# Antibody mutants against an OmpR/PhoB-type domain

The target is an OmpR/PhoB-type domain-containing protein from Mesorhizobium.

Target sequence: MTCPCCNQPVTAPMLADLIGDRSIGGLDAAVLSAVWRGKGMAVATERLFDAMYADDPDGGPSPTRMYKYLRRSVTRLEGLLDGTGWAVVAAGRRHSGYRLTMHRQEIDLAHNG

Starting antibody Fv, numbered sequentially along each chain: VH: QVQLVQSGAEVKKPGASVKVSCKAFGYISTSDAIHWVRQAPGQGLEWVGWIMLGLGYTKYAQKFQGRVTMTRDTSISTAYMELSRLRSDDTAVYYCAREDPPLETGALPVWGQGTMVTVSS VL: DIQMTQSPSSVSASVGDRVTIACRASQDISDALNWYQQRPGKAPQLLIYAASKLQSGVPSRFSGSGSGTDFTLTINSLQPEDFATYYCQQDYGYRYTFGGGTKLEIK

In silico complex, binder last:
Amino acid sequence: MTCPCCNQPVTAPMLADLIGDRSIGGLDAAVLSAVWRGKGMAVATERLFDAMYADDPDGGPSPTRMYKYLRRSVTRLEGLLDGTGWAVVAAGRRHSGYRLTMHRQEIDLAHNG
Amino acid sequence: QVQLVQSGAEVKKPGASVKVSCKAFGYISTSDAIHWVRQAPGQGLEWVGWIMLGLGYTKYAQKFQGRVTMTRDTSISTAYMELSRLRSDDTAVYYCAREDPPLETGALPVWGQGTMVTVSS
Amino acid sequence: DIQMTQSPSSVSASVGDRVTIACRASQDISDALNWYQQRPGKAPQLLIYAASKLQSGVPSRFSGSGSGTDFTLTINSLQPEDFATYYCQQDYGYRYTFGGGTKLEIK
């Protein structure tokens, strides 16, 4: 199966290699894995929260912190994915979710800029 | 400025349900959460749960799990709390309150006026 | 759940006095501690957030301090409008908990 926005293959072994190669962990890995399963389609924010806190017996932090940590993970992923061509970007109006995308011509410069 | 206006006082019999509304006026973001906090007469504040207005995502205090349901209608900027199988010790003022994302904490700077719910035979 | 123990449960003081109210968490909550004032028949009002930050519009005679498990609200030079009940509240986890309250009465 391919990402609908960029036609690149989106596979579980490719995700595992990316996570390992870039030492992506914790909430950052949870967010990346959730959008990876979305295969370029939008993943709703509440599904990202479920993925981020699936194994938390307390269900996660307060609502403001849930949003704060999601934004922080998306920001960290911009750096962690630098040079890979993969990115996690806002999707839908009113910040309803995030999706995986591939930037063919824009890698390090747009991310840094 | 955000203002929260709640529905009026309710008198219920044990075993009934009550549904309290909380209408938000002013700017409301999809990331805003409405909390419900109750206070029995002469007692302290007790957190019941919260709902994210944009998502409908909810969390409840353990004590109320299975008896409370929080919903919202985004078209009228209104959150609801429904408490079922009422008993006399559910008699309290029920407040709604809002987080303020610019504070970057879970503090509650905006409160509704409260709704008295009385449960008696 | 994180238990919040507030002390004293009540205090009598005079206008002009300095009062301190303590709040202890059952675990480290960093600075995730808020203080509210509640006047009789009114909704609570936020005074202090993030342990020590003063909410907009709150007089500077109110201050908060502490981190971890031990927190203090201080009111310098009490005014007549300060006679109310005060609550601490943690927002470290999604399950908010309040202290039992401190009723501040005129002596």

All structures and outcomes here are computed predictions, and none has been measured.

## CDR-H1 and CDR-H2 at the target's helices

The first mutant is VH Ser31Glu, in CDR-H1, where the serine rests against target Tyr67. It comes out ahead of the starting design in the prediction and becomes the template, the design on which further mutants are built and against which they are judged. Glutamate keeps the Tyr67 contact and adds a salt bridge to target Arg71. Its greater reach and negative charge probably account for the gain.

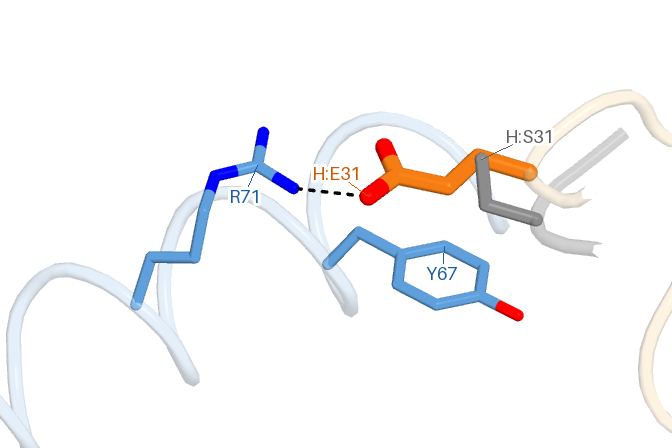
VH Ser31Glu beside target Tyr67 and Arg71, with the old side chain in gray, the new one in orange and target residues in blue. In every panel, a dashed line is a polar contact in that particular model; the description keeps to bonds found in a majority of the models.

VH Glu31Thr then replaces that glutamate, with its contacts to target Tyr67 and Arg71. The prediction puts this mutant level with the template, so Glu31 stays. Threonine gives up the salt bridge but lies against target Tyr67 and His95. The added packing may offset the lost charge pair, suggesting more than one way to improve on serine.

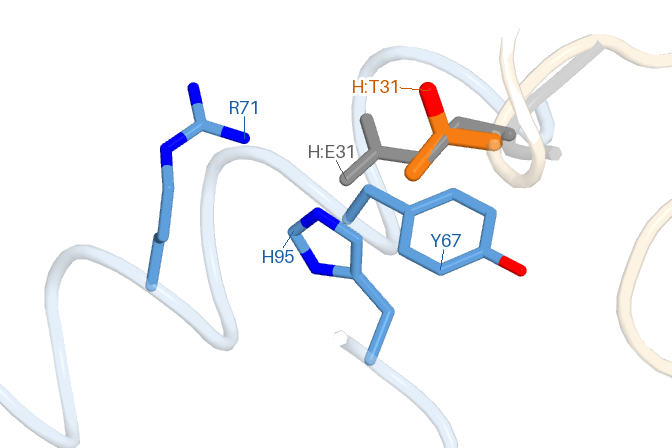
VH Glu31Thr with target Tyr67, Arg71 and His95.

Nearby, VH Ala33Glu changes a small residue that sits against target Pro63. The mutant comes out far behind in the prediction and is dropped. No reliable model of the complex emerges, so there are no new contacts to read. A long, charged side chain probably cannot fit where a methyl group meets the proline ring.

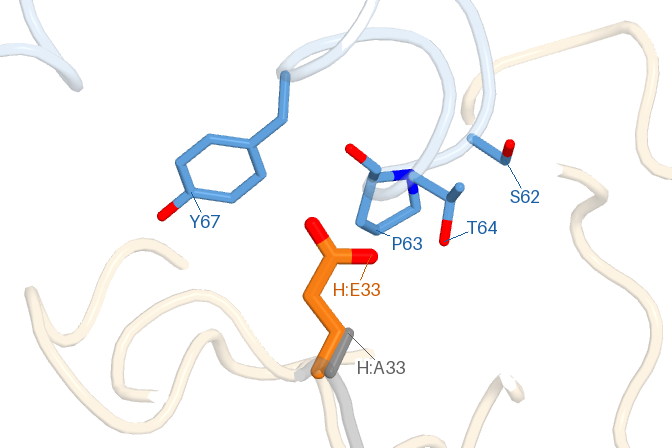
VH Ala33Glu laid onto the template's pose, with target Ser62, Pro63, Thr64 and Tyr67.

In CDR-H2, VH Met52Gln alters a side chain nestled among target Phe49, Pro63, Met66 and Tyr67. This mutant falls far behind in the prediction, and methionine is kept. The antibody can no longer be placed on the target with confidence. Since glutamine is about as long as methionine, the likely problem is polarity: an amide gives up hydrogen bonds to water when buried, and this hydrophobic patch offers little in return.

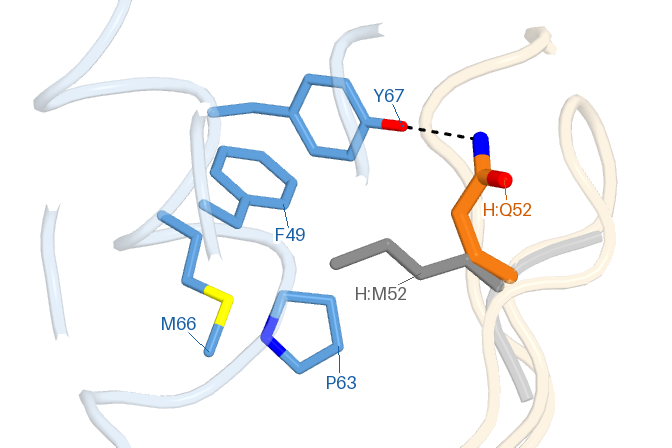
VH Met52Gln among target Phe49, Pro63, Met66 and Tyr67.

## The VL loops and CDR-H3

VL Tyr94Ala removes an aromatic ring from CDR-L3. The tyrosine lies along Gly59 and Gly60 in a target loop, and its backbone hydrogen-bonds to that of Gly60. In the prediction the mutant comes out ahead, making it the new template.

Alanine retains those contacts and adds a backbone hydrogen bond to target Asp58. VH Lys59 also gains a bond to the backbone of target Gly59, as does VL Arg95 to that of target Pro57. Glycines leave a loop's backbone exposed, and a smaller side chain probably lets the antibody settle against it more closely.

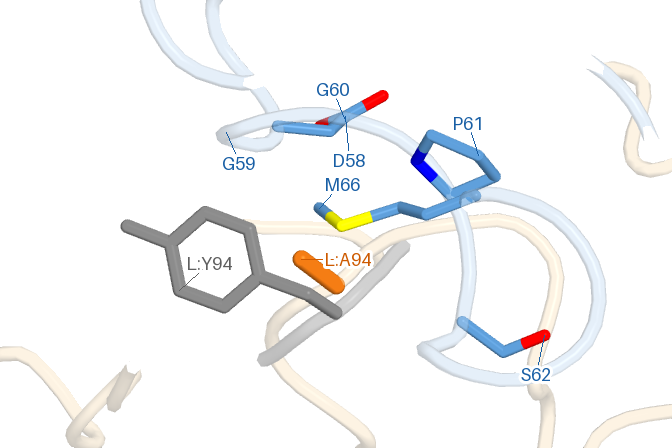
VL Tyr94Ala beside the target loop from Asp58 to Ser62 and target Met66.

VL Lys53Arg, in CDR-L2, exchanges a residue that has no lasting contact with the target. The predicted result is about even, and the template keeps lysine. Arginine finds no steady partner either, which likely explains why the exchange matters so little.

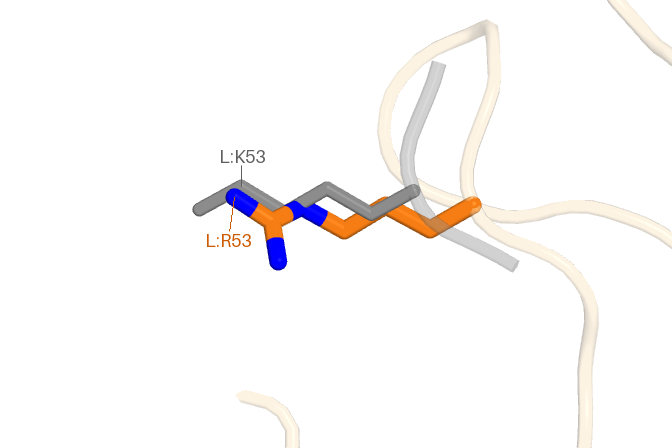
VL Lys53Arg, with no target residue near enough to be drawn.

VH Glu99Leu changes a CDR-H3 residue that touches target Pro63 and hydrogen-bonds to both the backbone and the side chain of target Thr64. The mutant comes out behind in the prediction and is set aside. Leucine only grazes Thr64. Its side chain cannot accept hydrogen bonds, so the loss of that polar anchor is the probable cost.

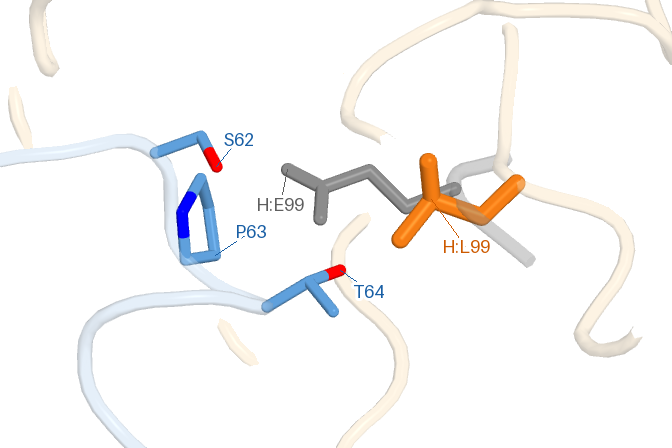
VH Glu99Leu with target Ser62, Pro63 and Thr64.

Back in CDR-L3, VL Ala94Gln lengthens the residue that lies on target Gly59 and Gly60 and pairs its backbone with target Asp58 and Gly60. The prediction places it far behind, so alanine remains.

Glutamine hydrogen-bonds to the backbone of target Gly59 and reaches target Pro61 and Met66, but the bond to Asp58 disappears. So do the bonds from VH Lys59 and VL Arg95 to the target loop, and from the backbone of VL Asp91 to target Arg65. The longer side chain seems to gain its own contacts at its neighbours' expense.

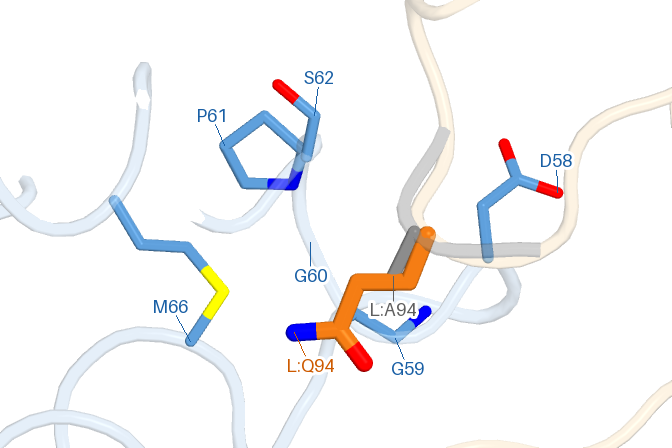
VL Ala94Gln with target Asp58, Gly59, Gly60, Pro61 and Met66.

The next mutant combines VH Leu53Ile, VH Asp100Thr, VL Gln27Arg and VL Lys53Arg. Of the old residues, VL Gln27 brushes target Asp58, while the others have no consistent target contact. Together the mutations come out ahead in the prediction, and all four enter the template.

VL Arg27 forms a salt bridge with target Asp58, against which VL Arg95 now also packs. VH Thr100 lightly touches target Thr64, position 53 stays out of steady contact in both chains, and VH Glu104 loses a salt bridge to target Lys68. The new charge pair is a plausible source of the gain, but no single mutation can be credited. Only VL Lys53Arg has been tried alone, with no clear effect.

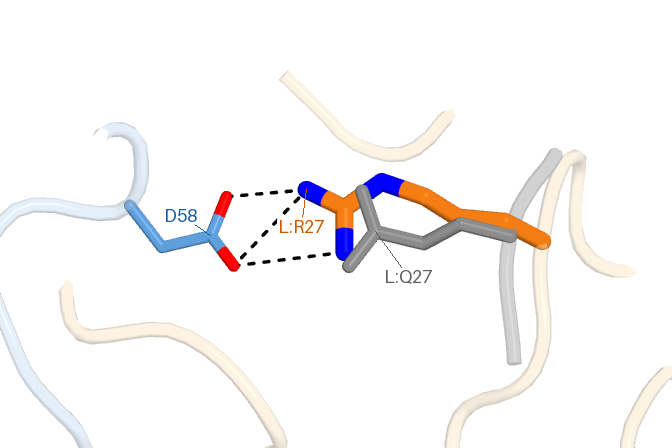
VL Gln27Arg and target Asp58.

VL Asp91Trp replaces a CDR-L3 residue that holds target Arg65 through a salt bridge and a backbone hydrogen bond. Mutant and template come out about level in the prediction, and aspartate stays.

Tryptophan packs against Arg65 instead. VH Pro101 now meets target Thr64, VL Tyr96 meets target Pro63, and VH Glu104 regains its bridge to target Lys68. Meanwhile VH Glu99 and VH Thr105 each lose a hydrogen bond to Thr64. These gains and losses appear to cancel.

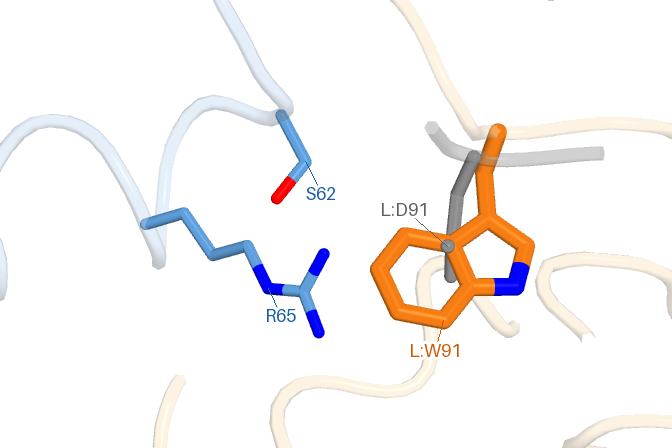
VL Asp91Trp beside target Ser62 and Arg65.

VH Glu104Val alters a CDR-H3 residue that, in the template, only skims target Thr64 and Lys68. The prediction hardly moves, and the mutation is not kept. Valine rests against Lys68, whose long side chain offers hydrocarbon surface as well as charge. This peripheral contact probably contributes little in either form.

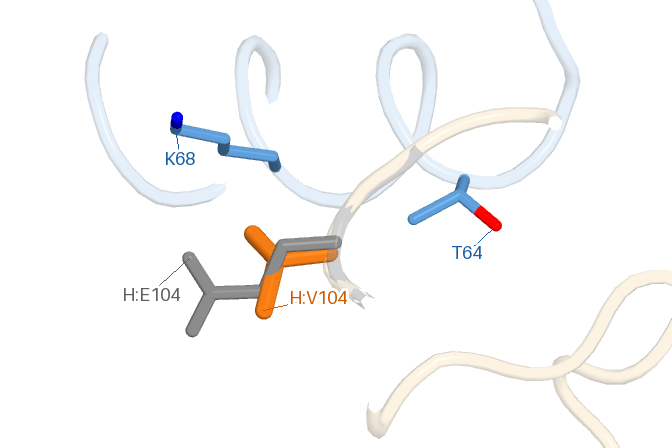
VH Glu104Val with target Thr64 and Lys68.

## Across the helical face and the glycine loop

VH Leu55Ile shifts the branch point of a CDR-H2 side chain that covers target Thr45, Glu46, Phe49 and Tyr67. It runs even with the template in the prediction, so leucine is retained. Isoleucine loses Tyr67 but keeps the rest, suggesting that hydrophobic cover near Phe49 matters more than exact shape.

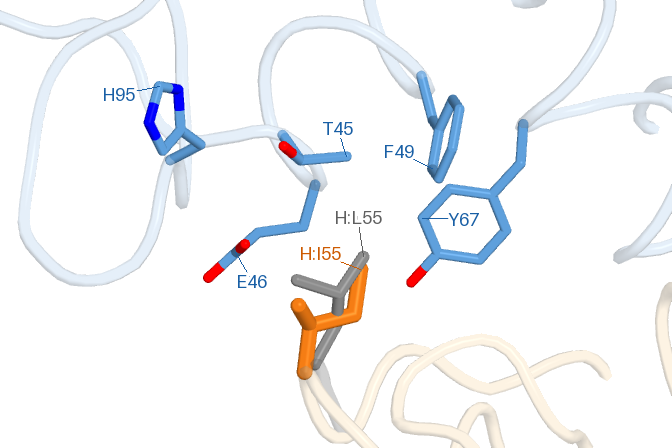
VH Leu55Ile with target Thr45, Glu46, Phe49 and Tyr67.

Another mutant joins VH Leu55Asp, VH Glu99Asp, VL Arg95His and VL Tyr96Trp. In the template, VH Leu55 covers the patch around target Phe49, and VH Glu99 engages target Pro63 and Thr64. VL Arg95 contacts target Pro57 and Asp58, while VL Tyr96 leans on target Ser62. The combination comes out far behind in the prediction and is discarded.

Its modelled placement is too uncertain to show contacts. VH Asp55 would put a negative charge beside target Phe49 and the acidic Glu46, and VH Asp99 may be too short to reach target Thr64. Either could hurt, but their effects cannot be separated from each other or from those of the VL mutations.

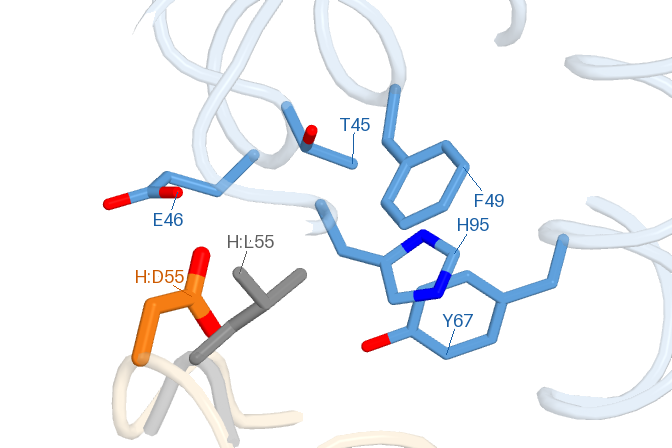
VH Leu55Asp laid onto the template's pose, with target Thr45, Glu46, Phe49 and Tyr67.

VL Ala94Ser adds a hydroxyl to the residue lying along target Asp58, Gly59 and Gly60. The outcome is a near tie in the prediction, leaving alanine in place. Serine preserves the backbone pairing and adds hydrogen bonds to the backbone of target Gly59, Gly60 and Pro61. These may only repay the cost of taking the hydroxyl out of water. Set beside tyrosine and glutamine, alanine and serine suggest that smallness is what suits this position.

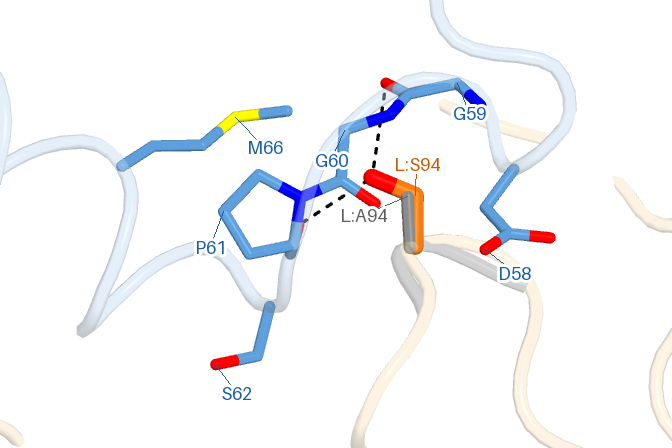
VL Ala94Ser along the target loop from Asp58 to Ser62.

VH Glu31Val, VH Trp50Met, VH Tyr57Arg and VL Tyr96Thr are made together. Beforehand, VH Glu31 contacts target Tyr67 and Arg71, and VH Trp50 covers target Pro63 and Met66. VH Tyr57 lies against target Glu46, Phe49 and Asp50, hydrogen-bonding to the last, and VL Tyr96 touches target Ser62. The prediction leaves this mutant far behind, and none of its mutations is kept.

VH Arg57 forms salt bridges with target Glu46 and Asp50, and VL Arg95 gains one with target Asp58. However, VH Val31 trades target Arg71 for His95, and VL Thr96 has no stable contact. VH Met50 and Met52 both miss target Met66, while VH Leu55 loses target Thr45 and Tyr67. The new charge pairs apparently cannot make up for the thinner packing, though no one mutation can be blamed.

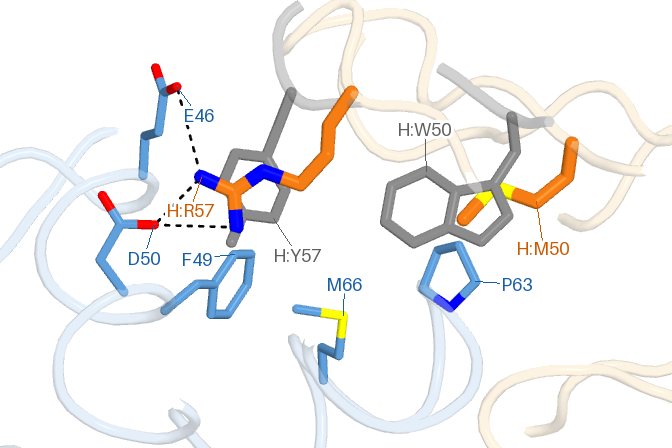
VH Tyr57Arg and VH Trp50Met with target Glu46, Phe49, Asp50, Pro63 and Met66.

VH Ala33Ser revisits the alanine that sits against target Pro63. It comes out level in the prediction, and the template is unchanged. Serine makes the same contact, so the site appears to accept a small polar group even though it does not accept the larger, charged glutamate.

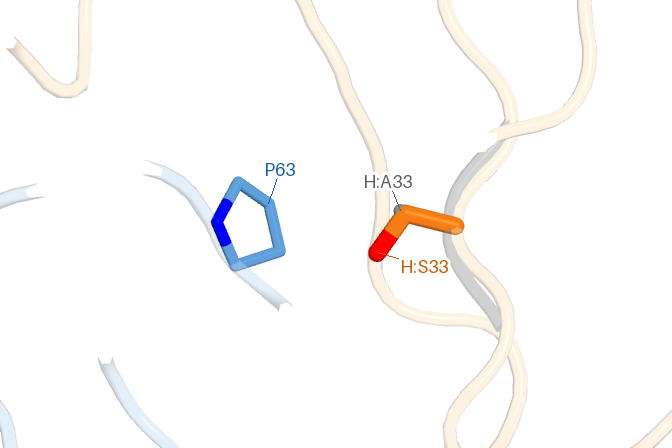
VH Ala33Ser beside target Pro63.

VL Tyr92Phe takes the hydroxyl from a CDR-L3 residue in glancing contact with target Asp58, Gly60, Pro61 and Ser62. The mutant is neither clearly ahead nor behind in the prediction, so tyrosine stays. Phenylalanine makes the same faint contacts and also brushes target Arg65, which suggests that the hydroxyl does little here.

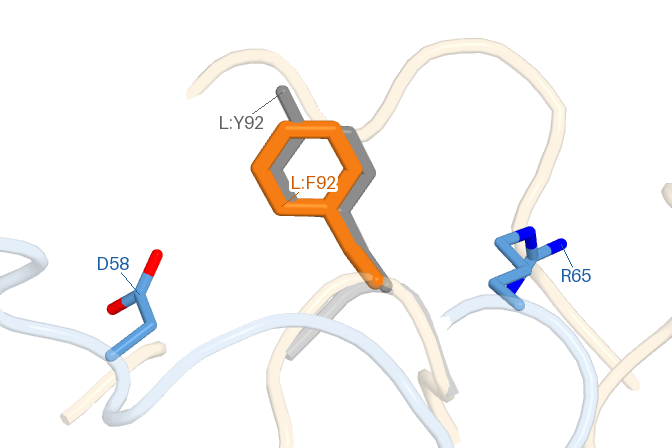
VL Tyr92Phe with target Asp58 and Arg65.

## The whole interface

The best design of the series carries VH Ser31Glu, Leu53Ile and Asp100Thr, along with VL Gln27Arg, Lys53Arg and Tyr94Ala. It comes out far ahead of the starting design in the prediction, and its interface is modelled with confidence.

Final sequence: VH: QVQLVQSGAEVKKPGASVKVSCKAFGYISTEDAIHWVRQAPGQGLEWVGWIMIGLGYTKYAQKFQGRVTMTRDTSISTAYMELSRLRSDDTAVYYCARETPPLETGALPVWGQGTMVTVSS VL: DIQMTQSPSSVSASVGDRVTIACRASRDISDALNWYQQRPGKAPQLLIYAASRLQSGVPSRFSGSGSGTDFTLTINSLQPEDFATYYCQQDYGARYTFGGGTKLEIK

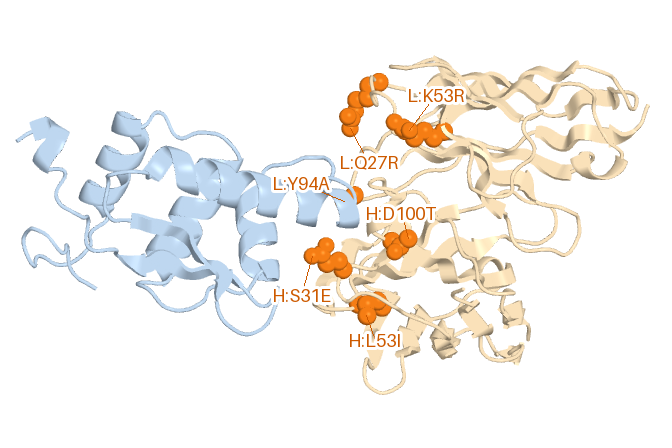
The final complex, with the target in pale blue, the antibody in pale orange and the side chains that differ from the start as orange spheres.

On the target's helices, the predictions favor hydrophobic cover over Phe49, Pro63, Met66 and Tyr67. VH Met52 sits at the centre, with leucine or isoleucine at VH 55 and a small alanine or serine at VH 33. The rings of VH Trp50 and Tyr57 extend the packing, as does VL Tyr96 at target Ser62, although none of these three is tested alone.

Along the target's glycine loop, they favor alanine or serine at VL 94, which goes with backbone pairing and supporting bonds from VH Lys59 and VL Arg95. Arginine at VL 27, facing target Asp58, belongs to a favored combination. Elsewhere they favor VH Glu99 as a hydrogen-bond partner for target Thr64, and glutamate or threonine at VH 31. VL 53, 91 and 92 and VH 104 tolerate the alternatives tried.

The changes to avoid, by these predictions, are a long charged residue at VH 33, a polar amide at VH 52, a hydrophobic replacement at VH 99 and a large side chain at VL 94. Added salt bridges or hydrogen bonds are not expected to strengthen binding when the central packing or the close fit to the loop is lost along the way.